# Design review: a minibinder against an Acidilobales SCP2 domain-containing protein

Target, an SCP2 domain-containing protein from Acidilobales: MSAVEFPSKEWAEIFCKKINENSNYKNAARGWEWPLVFKVTQLPDDLLRKYPSGNIGIKANLSEGQCYGVEFYEDASKATADFILSASFESWMKILRGELNPVTAILQGKLKLEKGSMTTLMRFTTAAVELVKSAQEASK

Starting design, a 76-residue minibinder: DPYFEIFDRALKVVEQLKTEEEKDIAYKYVFKFGEELKERSKKQGGKPLTEEEQQKLFKKYKKKAQKELKEWRKNQ

Folding the sequences together gives this model.
């Protein structure tokens, strides 16, 4: 079994590799210059025991359709980025399983742009959708 | 979720567009559609719009998206 647990440092590293393998993301993300933090909240009990802050952060160093690295934060409050997308563990798992479209999740308030410009994100919505597809590939 | 099916239908239509630029134009109107659904529901105490009301609103924003797509295509 080659699947890795989400969220984890190992998962984040695989995610970065999958981004760089995604030609659709590279095309859609022309002009995207900002790192993203993916914040995971409302952790189930086993993860909360491991990460008592209650909030995990995965920072992806993204620029012009490429991922230059990731950082895993056992406490998301220590991550800095211009854009932060936040959701519960349950919501992230639905997104990663393909059960919840990320655009729908935003519309329902289950995925929140906690920091950054919604106007800018709307201009890069196709890139965001492709980024999630890379995350889904990292979870296989 | 009372709007899952109409969002799913909207997003499937967007996915069929040929270019990233066209998709992002259409996504903008999906977000505007979602905001108006939320606003109208709030005005009626959180009650979701009926399927008929959802369809009318969907057609409104689809028409706006098609108009902007035509204009964008003319300038390519």
């Amino acid at each position: 079994m080659s699947a890795v647990e989400f969220p984890s440092k190992e998962w984040a590293e695989i995610f970065c590799k999958k981004i760089n393998e995604n030609s659709n993301y590279k095309n859609a993300a022309r002009g995207w210059e900002w790192p993203l933090v993916f914040k995971v909240t409302q952790l189930p009990d086993d993860l909360l025991r491991k990460y008592p802050s209650g909030n995990i952060g995965i920072k992806a160093n993204l620029s012009e359709g490429q991922c230059y690295g990731v950082e895993f934060y056992e406490d998301a409050s220590k991550a800095t980025a211009d854009f932060i997308l936040s959701a519960s563990f349950e919501s992230w798992m639905k997104i990663l399983r393909g059960e919840l479209n990320p655009v729908t999740a935003i519309l329902q308030g289950k995925l929140k742009l906690e920091k950054g410009s919604m106007t800018t994100l709307m201009r890069f919505t196709t890139a965001a959708v492709e980024l999630v597809k890379s995350a889904q590939e990292a979870s296989k | 979720d009372p709007y899952f099916e109409i969002f799913d239908r909207a997003l499937k239509v967007v996915e069929q567009l040929k270019t990233e630029e066209e998709k992002d134009i259409a996504y903008k109107y999906v977000f505007k559609f979602g905001e108006e659904l939320k606003e109208r529901s709030k005005k009626q105490g959180g009650k979701p719009l009926t399927e008929e009301e959802q369809q009318k609103l969907f057609k409104k924003y689809k028409k706006k998206a098609q108009k902007e797509l035509k204009e964008w295509r003319k300038n390519q």

The site was mostly helical. Target residues V103, I106, L107, M118 and M122 formed a hydrophobic patch, bordered by the polar T104 and Q108 and by the stretch from R123 to T126. In the starting binder, helix 2 presented E20, D24, Y27 and F31, helix 1 presented F7 and L11, and D1 reached the target from the N-terminal loop.

All structures and binding effects here were computed rather than measured, and may be mistaken. Each variant was compared with its parent, the best design at that point.

## Helices 1 and 2 across the site

With D24E, the binder was predicted to end up binding worse. Binder D24 had rested against target R123 and hydrogen-bonded to T126 and to the backbone of T125 and T126. Glutamate keeps the charge but adds a methylene, which may have spoiled that fit. The variant could not be placed reliably on the target, and D24 stayed.

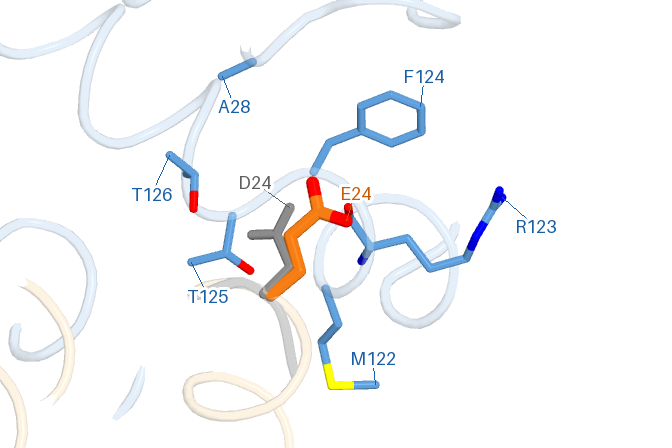
D24E laid onto the parent's pose, with the old side chain in gray, the new one in orange, and target A28 and M122 to T126 in blue. In every panel, a dashed line is a polar contact in that particular model; some don't hold up in repeat predictions, and the text doesn't count them.

Adding F31V to the binder was expected to weaken binding. The ring of binder F31 had lain against target V103, I106, L107, M122 and T125. No dependable pose emerged with valine, whose short, branched side chain probably could not span that surface. The substitution was dropped.

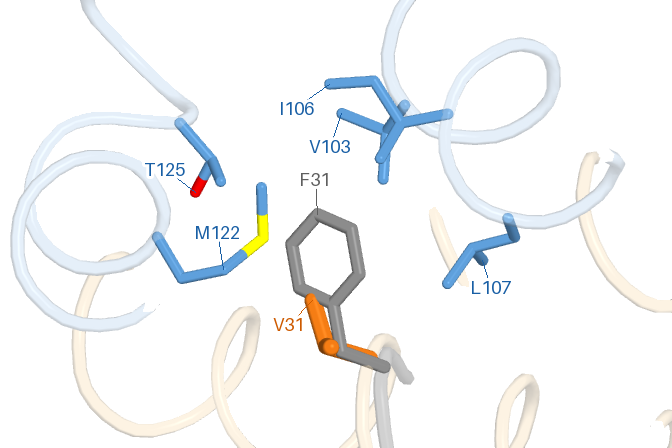
F31V with target V103, I106, L107, M122 and T125.

The F7Y form was predicted to grip the target far more tightly. Binder position 7, on helix 1, touched target L107 with either ring. The new contacts appeared on helix 2, where binder K28 met target M122 and binder K38 hydrogen-bonded to the backbone of target L107. The added hydroxyl had no hydrogen bond to the target, so it may have acted by adjusting how the binder sat. F7Y was carried forward.

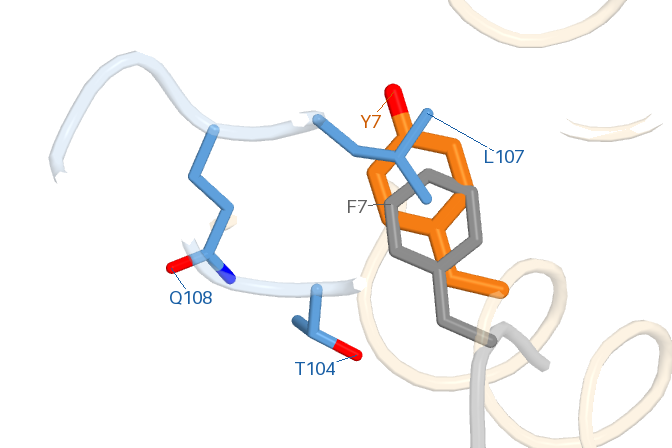
F7Y with target T104, L107 and Q108.

## The binding face of helix 2

On the new parent, D24E gave a large decline in computed affinity. Binder E24 kept the aspartate's hydrogen bonds and its packing against target R123, F124 and T126, and also leaned on T125. However, binder Y27, K28 and V30 lost contact with target V103, M122 and L107, respectively. The longer side chain seemed to preserve its own bonds by pushing the helix off the hydrophobic patch, and it was again set aside.

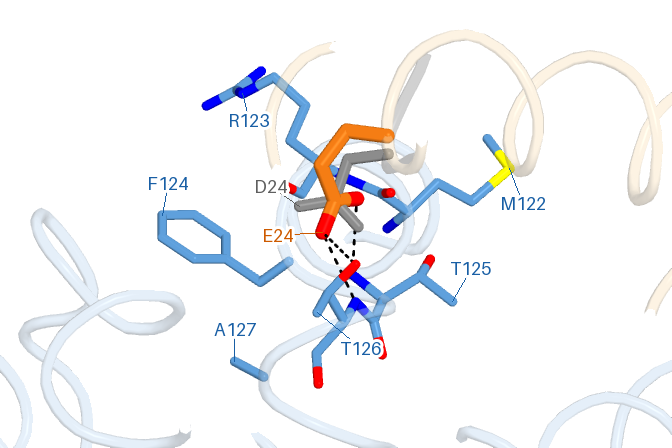
D24E with target residues M122 to A127.

Under F31Q, modelled affinity moved sharply downward. In this parent, binder F31 covered target M118 as well as its earlier partners, whereas the glutamine variant had no trustworthy placement. Burying an amide among nonpolar side chains costs hydrogen bonds to water, which may have compounded the loss of the ring.

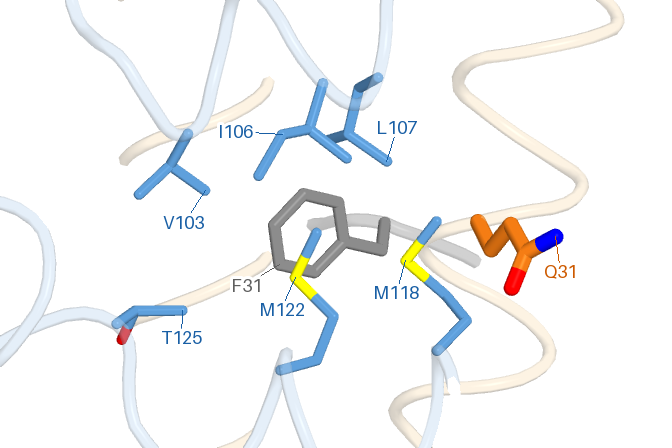
F31Q with target V103, I106, L107, M118, M122 and T125.

The prediction for V30K read as a probable large loss in affinity. Binder V30 had made a hydrophobic contact with target L107. The lysine variant's pose was uncertain, but a long, charged side chain would plausibly sit poorly against that leucine.

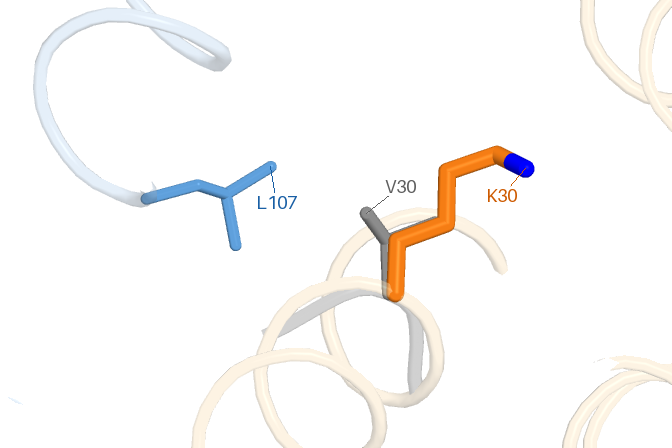
V30K laid onto the parent's pose, beside target L107.

As for Y27S, the binder ended up with far worse predicted binding. Binder Y27 had bridged target V103 and T125, linking the hydrophobic patch to its polar border. No reliable complex was obtained with serine, which retains a hydroxyl but presumably lacked the reach and surface of the ring.

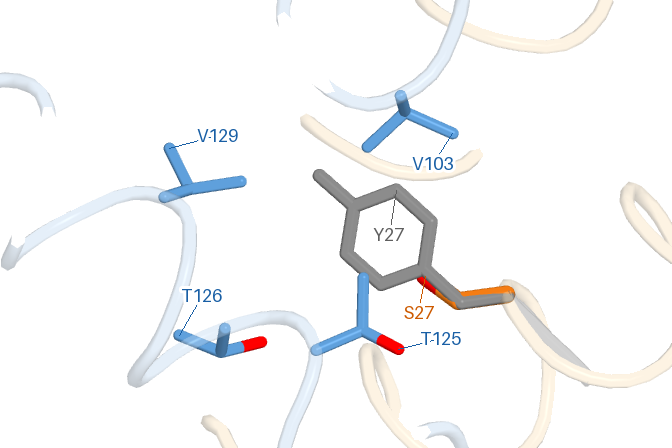
Y27S laid onto the parent's pose, with target V103, T125, T126 and V129.

Introducing D24A was expected to make binding much weaker. Alanine only grazed target M122 and R123, and the aspartate's hydrogen bonds to target T125 and T126 were gone. Binder E20 also left target A28, and binder F31 left target M118. New packing between binder F4 and target T104, and a hydrogen bond from binder E20 to target T126, evidently did not compensate. Together with D24E, this suggested that both the carboxylate and its short reach mattered.

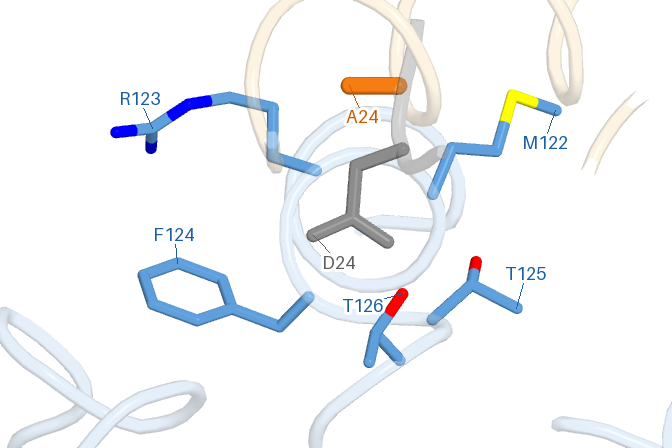
D24A with target residues M122 to T126.

The K23N form was modelled as holding the target far less tightly. Binder K23 had only brushed target T126, and the variant could not be positioned with confidence, so the contacts did not explain the loss. Asparagine is a poorer helix former than lysine, which may have contributed.

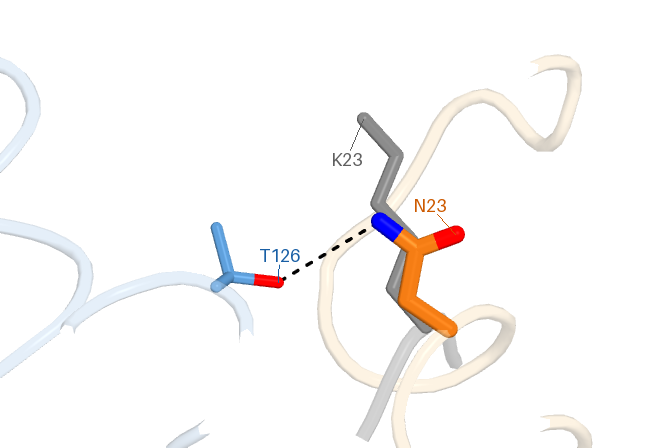
K23N beside target T126.

For F31M, computed affinity fell far below the parent's. Methionine still reached target V103, I106 and M122 but gave up L107, M118 and T125, and binder K28 came away from target M122. Hydrophobicity alone therefore seemed insufficient. Valine, glutamine and methionine all pointed to a need for the broad, rigid face of the ring, and the parent still carried only F7Y.

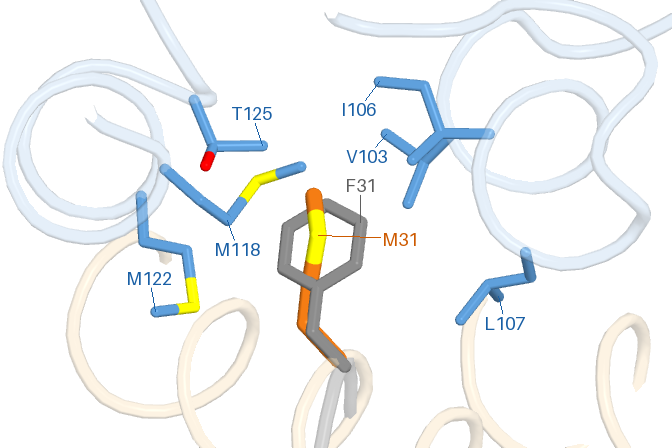
F31M with target V103, I106, L107, M118, M122 and T125.

## The rims at target Q108 and T126

Under D1I, predicted affinity dropped steeply. Binder D1, in the N-terminal loop, had lain against target Q108 and hydrogen-bonded to it. An isoleucine side chain cannot make that bond and may have left the glutamine without a polar partner, although the variant gave no pose firm enough to check this.

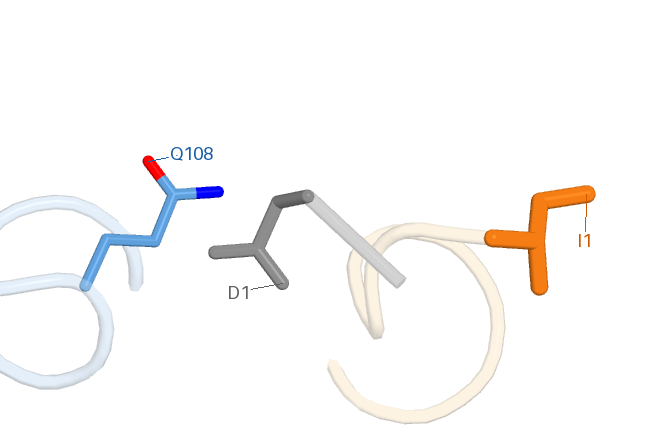
D1I laid onto the parent's pose, beside target Q108.

F4S read as a probable gain in modelled affinity. Binder F4, on helix 1, had made only glancing contact with target Q108, whereas serine hydrogen-bonded to it. Binder D1 lost its own hydrogen bond to that residue, so the glutamine in effect changed partners. A small polar group held on a helix may have served it better than one on a mobile terminus. F4S joined F7Y in the parent.

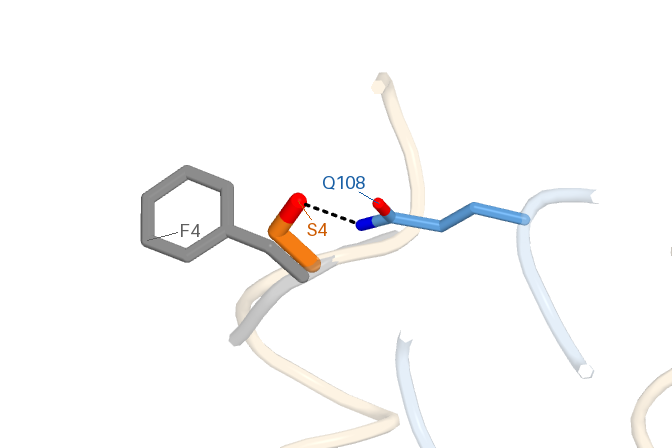
F4S beside target Q108.

With K23Y, the binder was predicted to bind far worse. Tyrosine settled against target T126, which the lysine had hardly reached, but binder F31 lost target M118. Extra bulk at this end of helix 2 may have disturbed the seating of F31 further along. Added contact at the rim brought no net benefit, and K23 was retained.

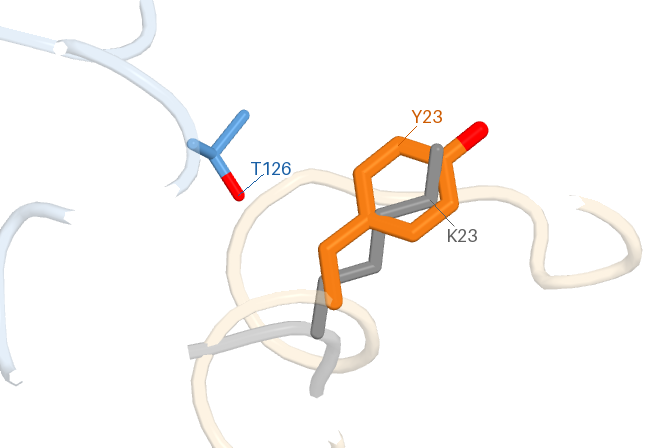
K23Y beside target T126.

Putting Y7A into the binder was expected to loosen binding greatly. Binder Y7 had rested on target L107, and the alanine variant had no convincing placement. A methyl group probably could not cover the leucine as either aromatic residue had, so tyrosine stayed.

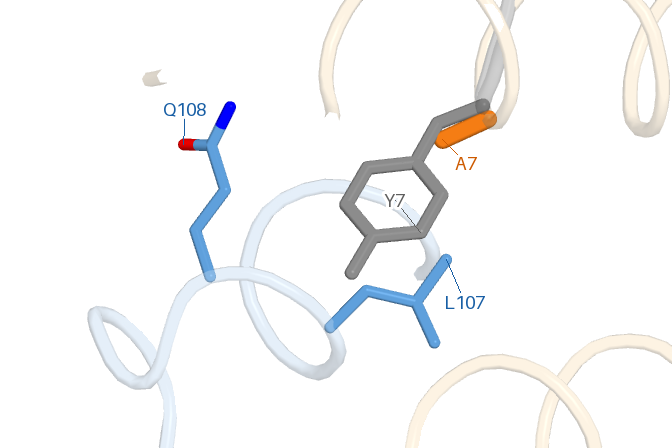
Y7A with target L107 and Q108.

The E20P form gripped the target more tightly in the prediction. Proline touched target N27, A28 and T126, just as glutamate had, while binder Y27 gained contact with target T126. Position 20 lay near the start of helix 2, where proline is often tolerated and can stiffen the backbone. That rigidity, or removal of the charge, may have improved the fit. E20P was carried forward with F4S and F7Y.

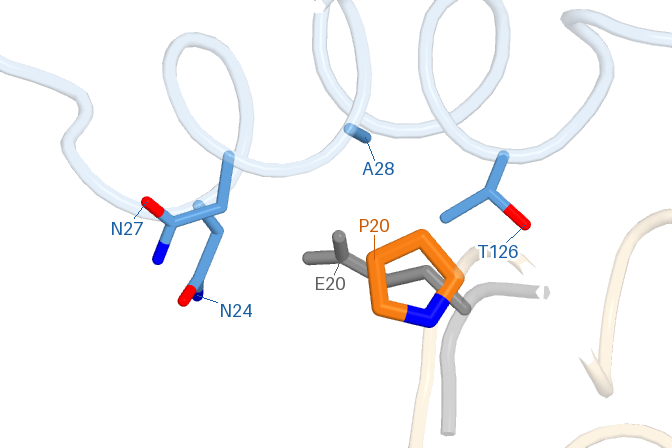
E20P with target N24, N27, A28 and T126.

## The flank at target T104

V30Y brought a large decline in computed affinity relative to the parent. Binder V30 by now only skimmed target L107, while tyrosine pressed against target V103 and L107 and hydrogen-bonded to T104. Elsewhere, binder Y7 gained contact with target T104, the hydrogen bond to target Q108 passed from binder S4 back to D1, and binder D24 lost its packing against target R123 and F124. The ring seemed to gain local contacts by shifting the wider interface. As with lysine, a longer side chain suited this position poorly, and valine stayed.

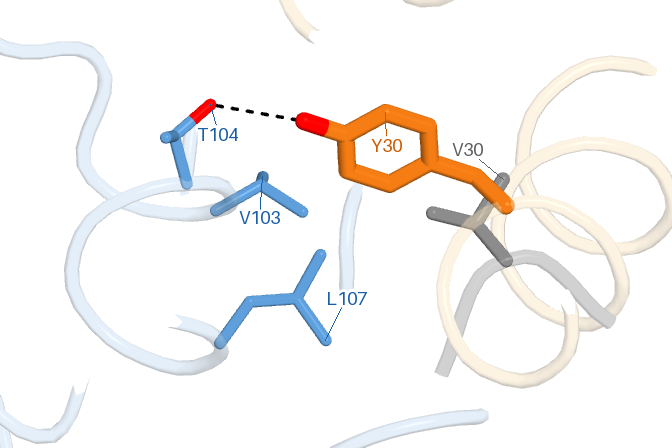
V30Y with target V103, T104 and L107.

Under D8N, predicted affinity hardly moved. Binder position 8, on helix 1, was only in marginal contact with target T104 as either aspartate or asparagine. Its charge therefore appeared to matter little, and the parent was kept.

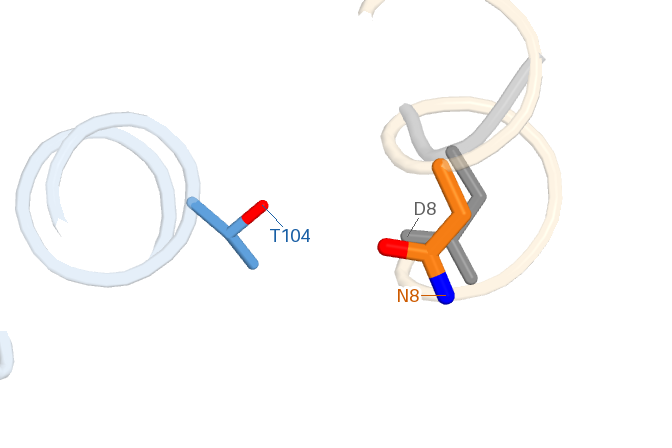
D8N beside target T104.

## The whole interface

The best design was F4S+F7Y+E20P, predicted to bind far better than the start and with a confidently modelled interface.

Its sequence: DPYSEIYDRALKVVEQLKTPEEKDIAYKYVFKFGEELKERSKKQGGKPLTEEEQQKLFKKYKKKAQKELKEWRKNQ

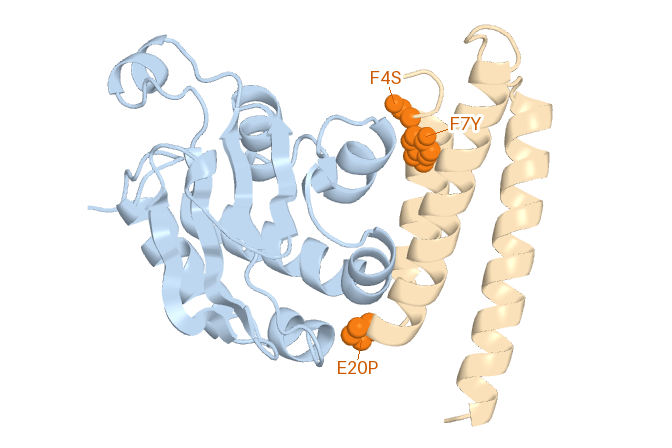
The final complex, with the target in pale blue, the binder in pale orange, and the side chains of F4S+F7Y+E20P as orange spheres.

The predictions favored an interface built around helix 2 of the binder. They called for phenylalanine at 31 over the target's hydrophobic patch, tyrosine at 27 across target V103 and T125, and aspartate at 24 bonded to the backbone of target T125 and T126. Around that core they preferred tyrosine at 7 against target L107, a small polar serine at 4 for target Q108, and proline at 20 beside target N27, A28 and T126. In the final model, binder L11 also lay against target N101 and V103, binder E21 formed a salt bridge with target R30, and binder K38 bonded to the backbone of target L107, though none of these positions was varied.

The predictions disfavored removing the rings at binder positions 7, 27 and 31, lengthening or truncating D24, and putting a long or bulky residue in place of V30. They also favored keeping K23 despite its slight contact, and D1 over isoleucine, a comparison made only before S4 was present. Larger side chains at 23, 24 and 30 added local contacts while costing others, so the predictions favored residues that left the whole of helix 2 seated on the target.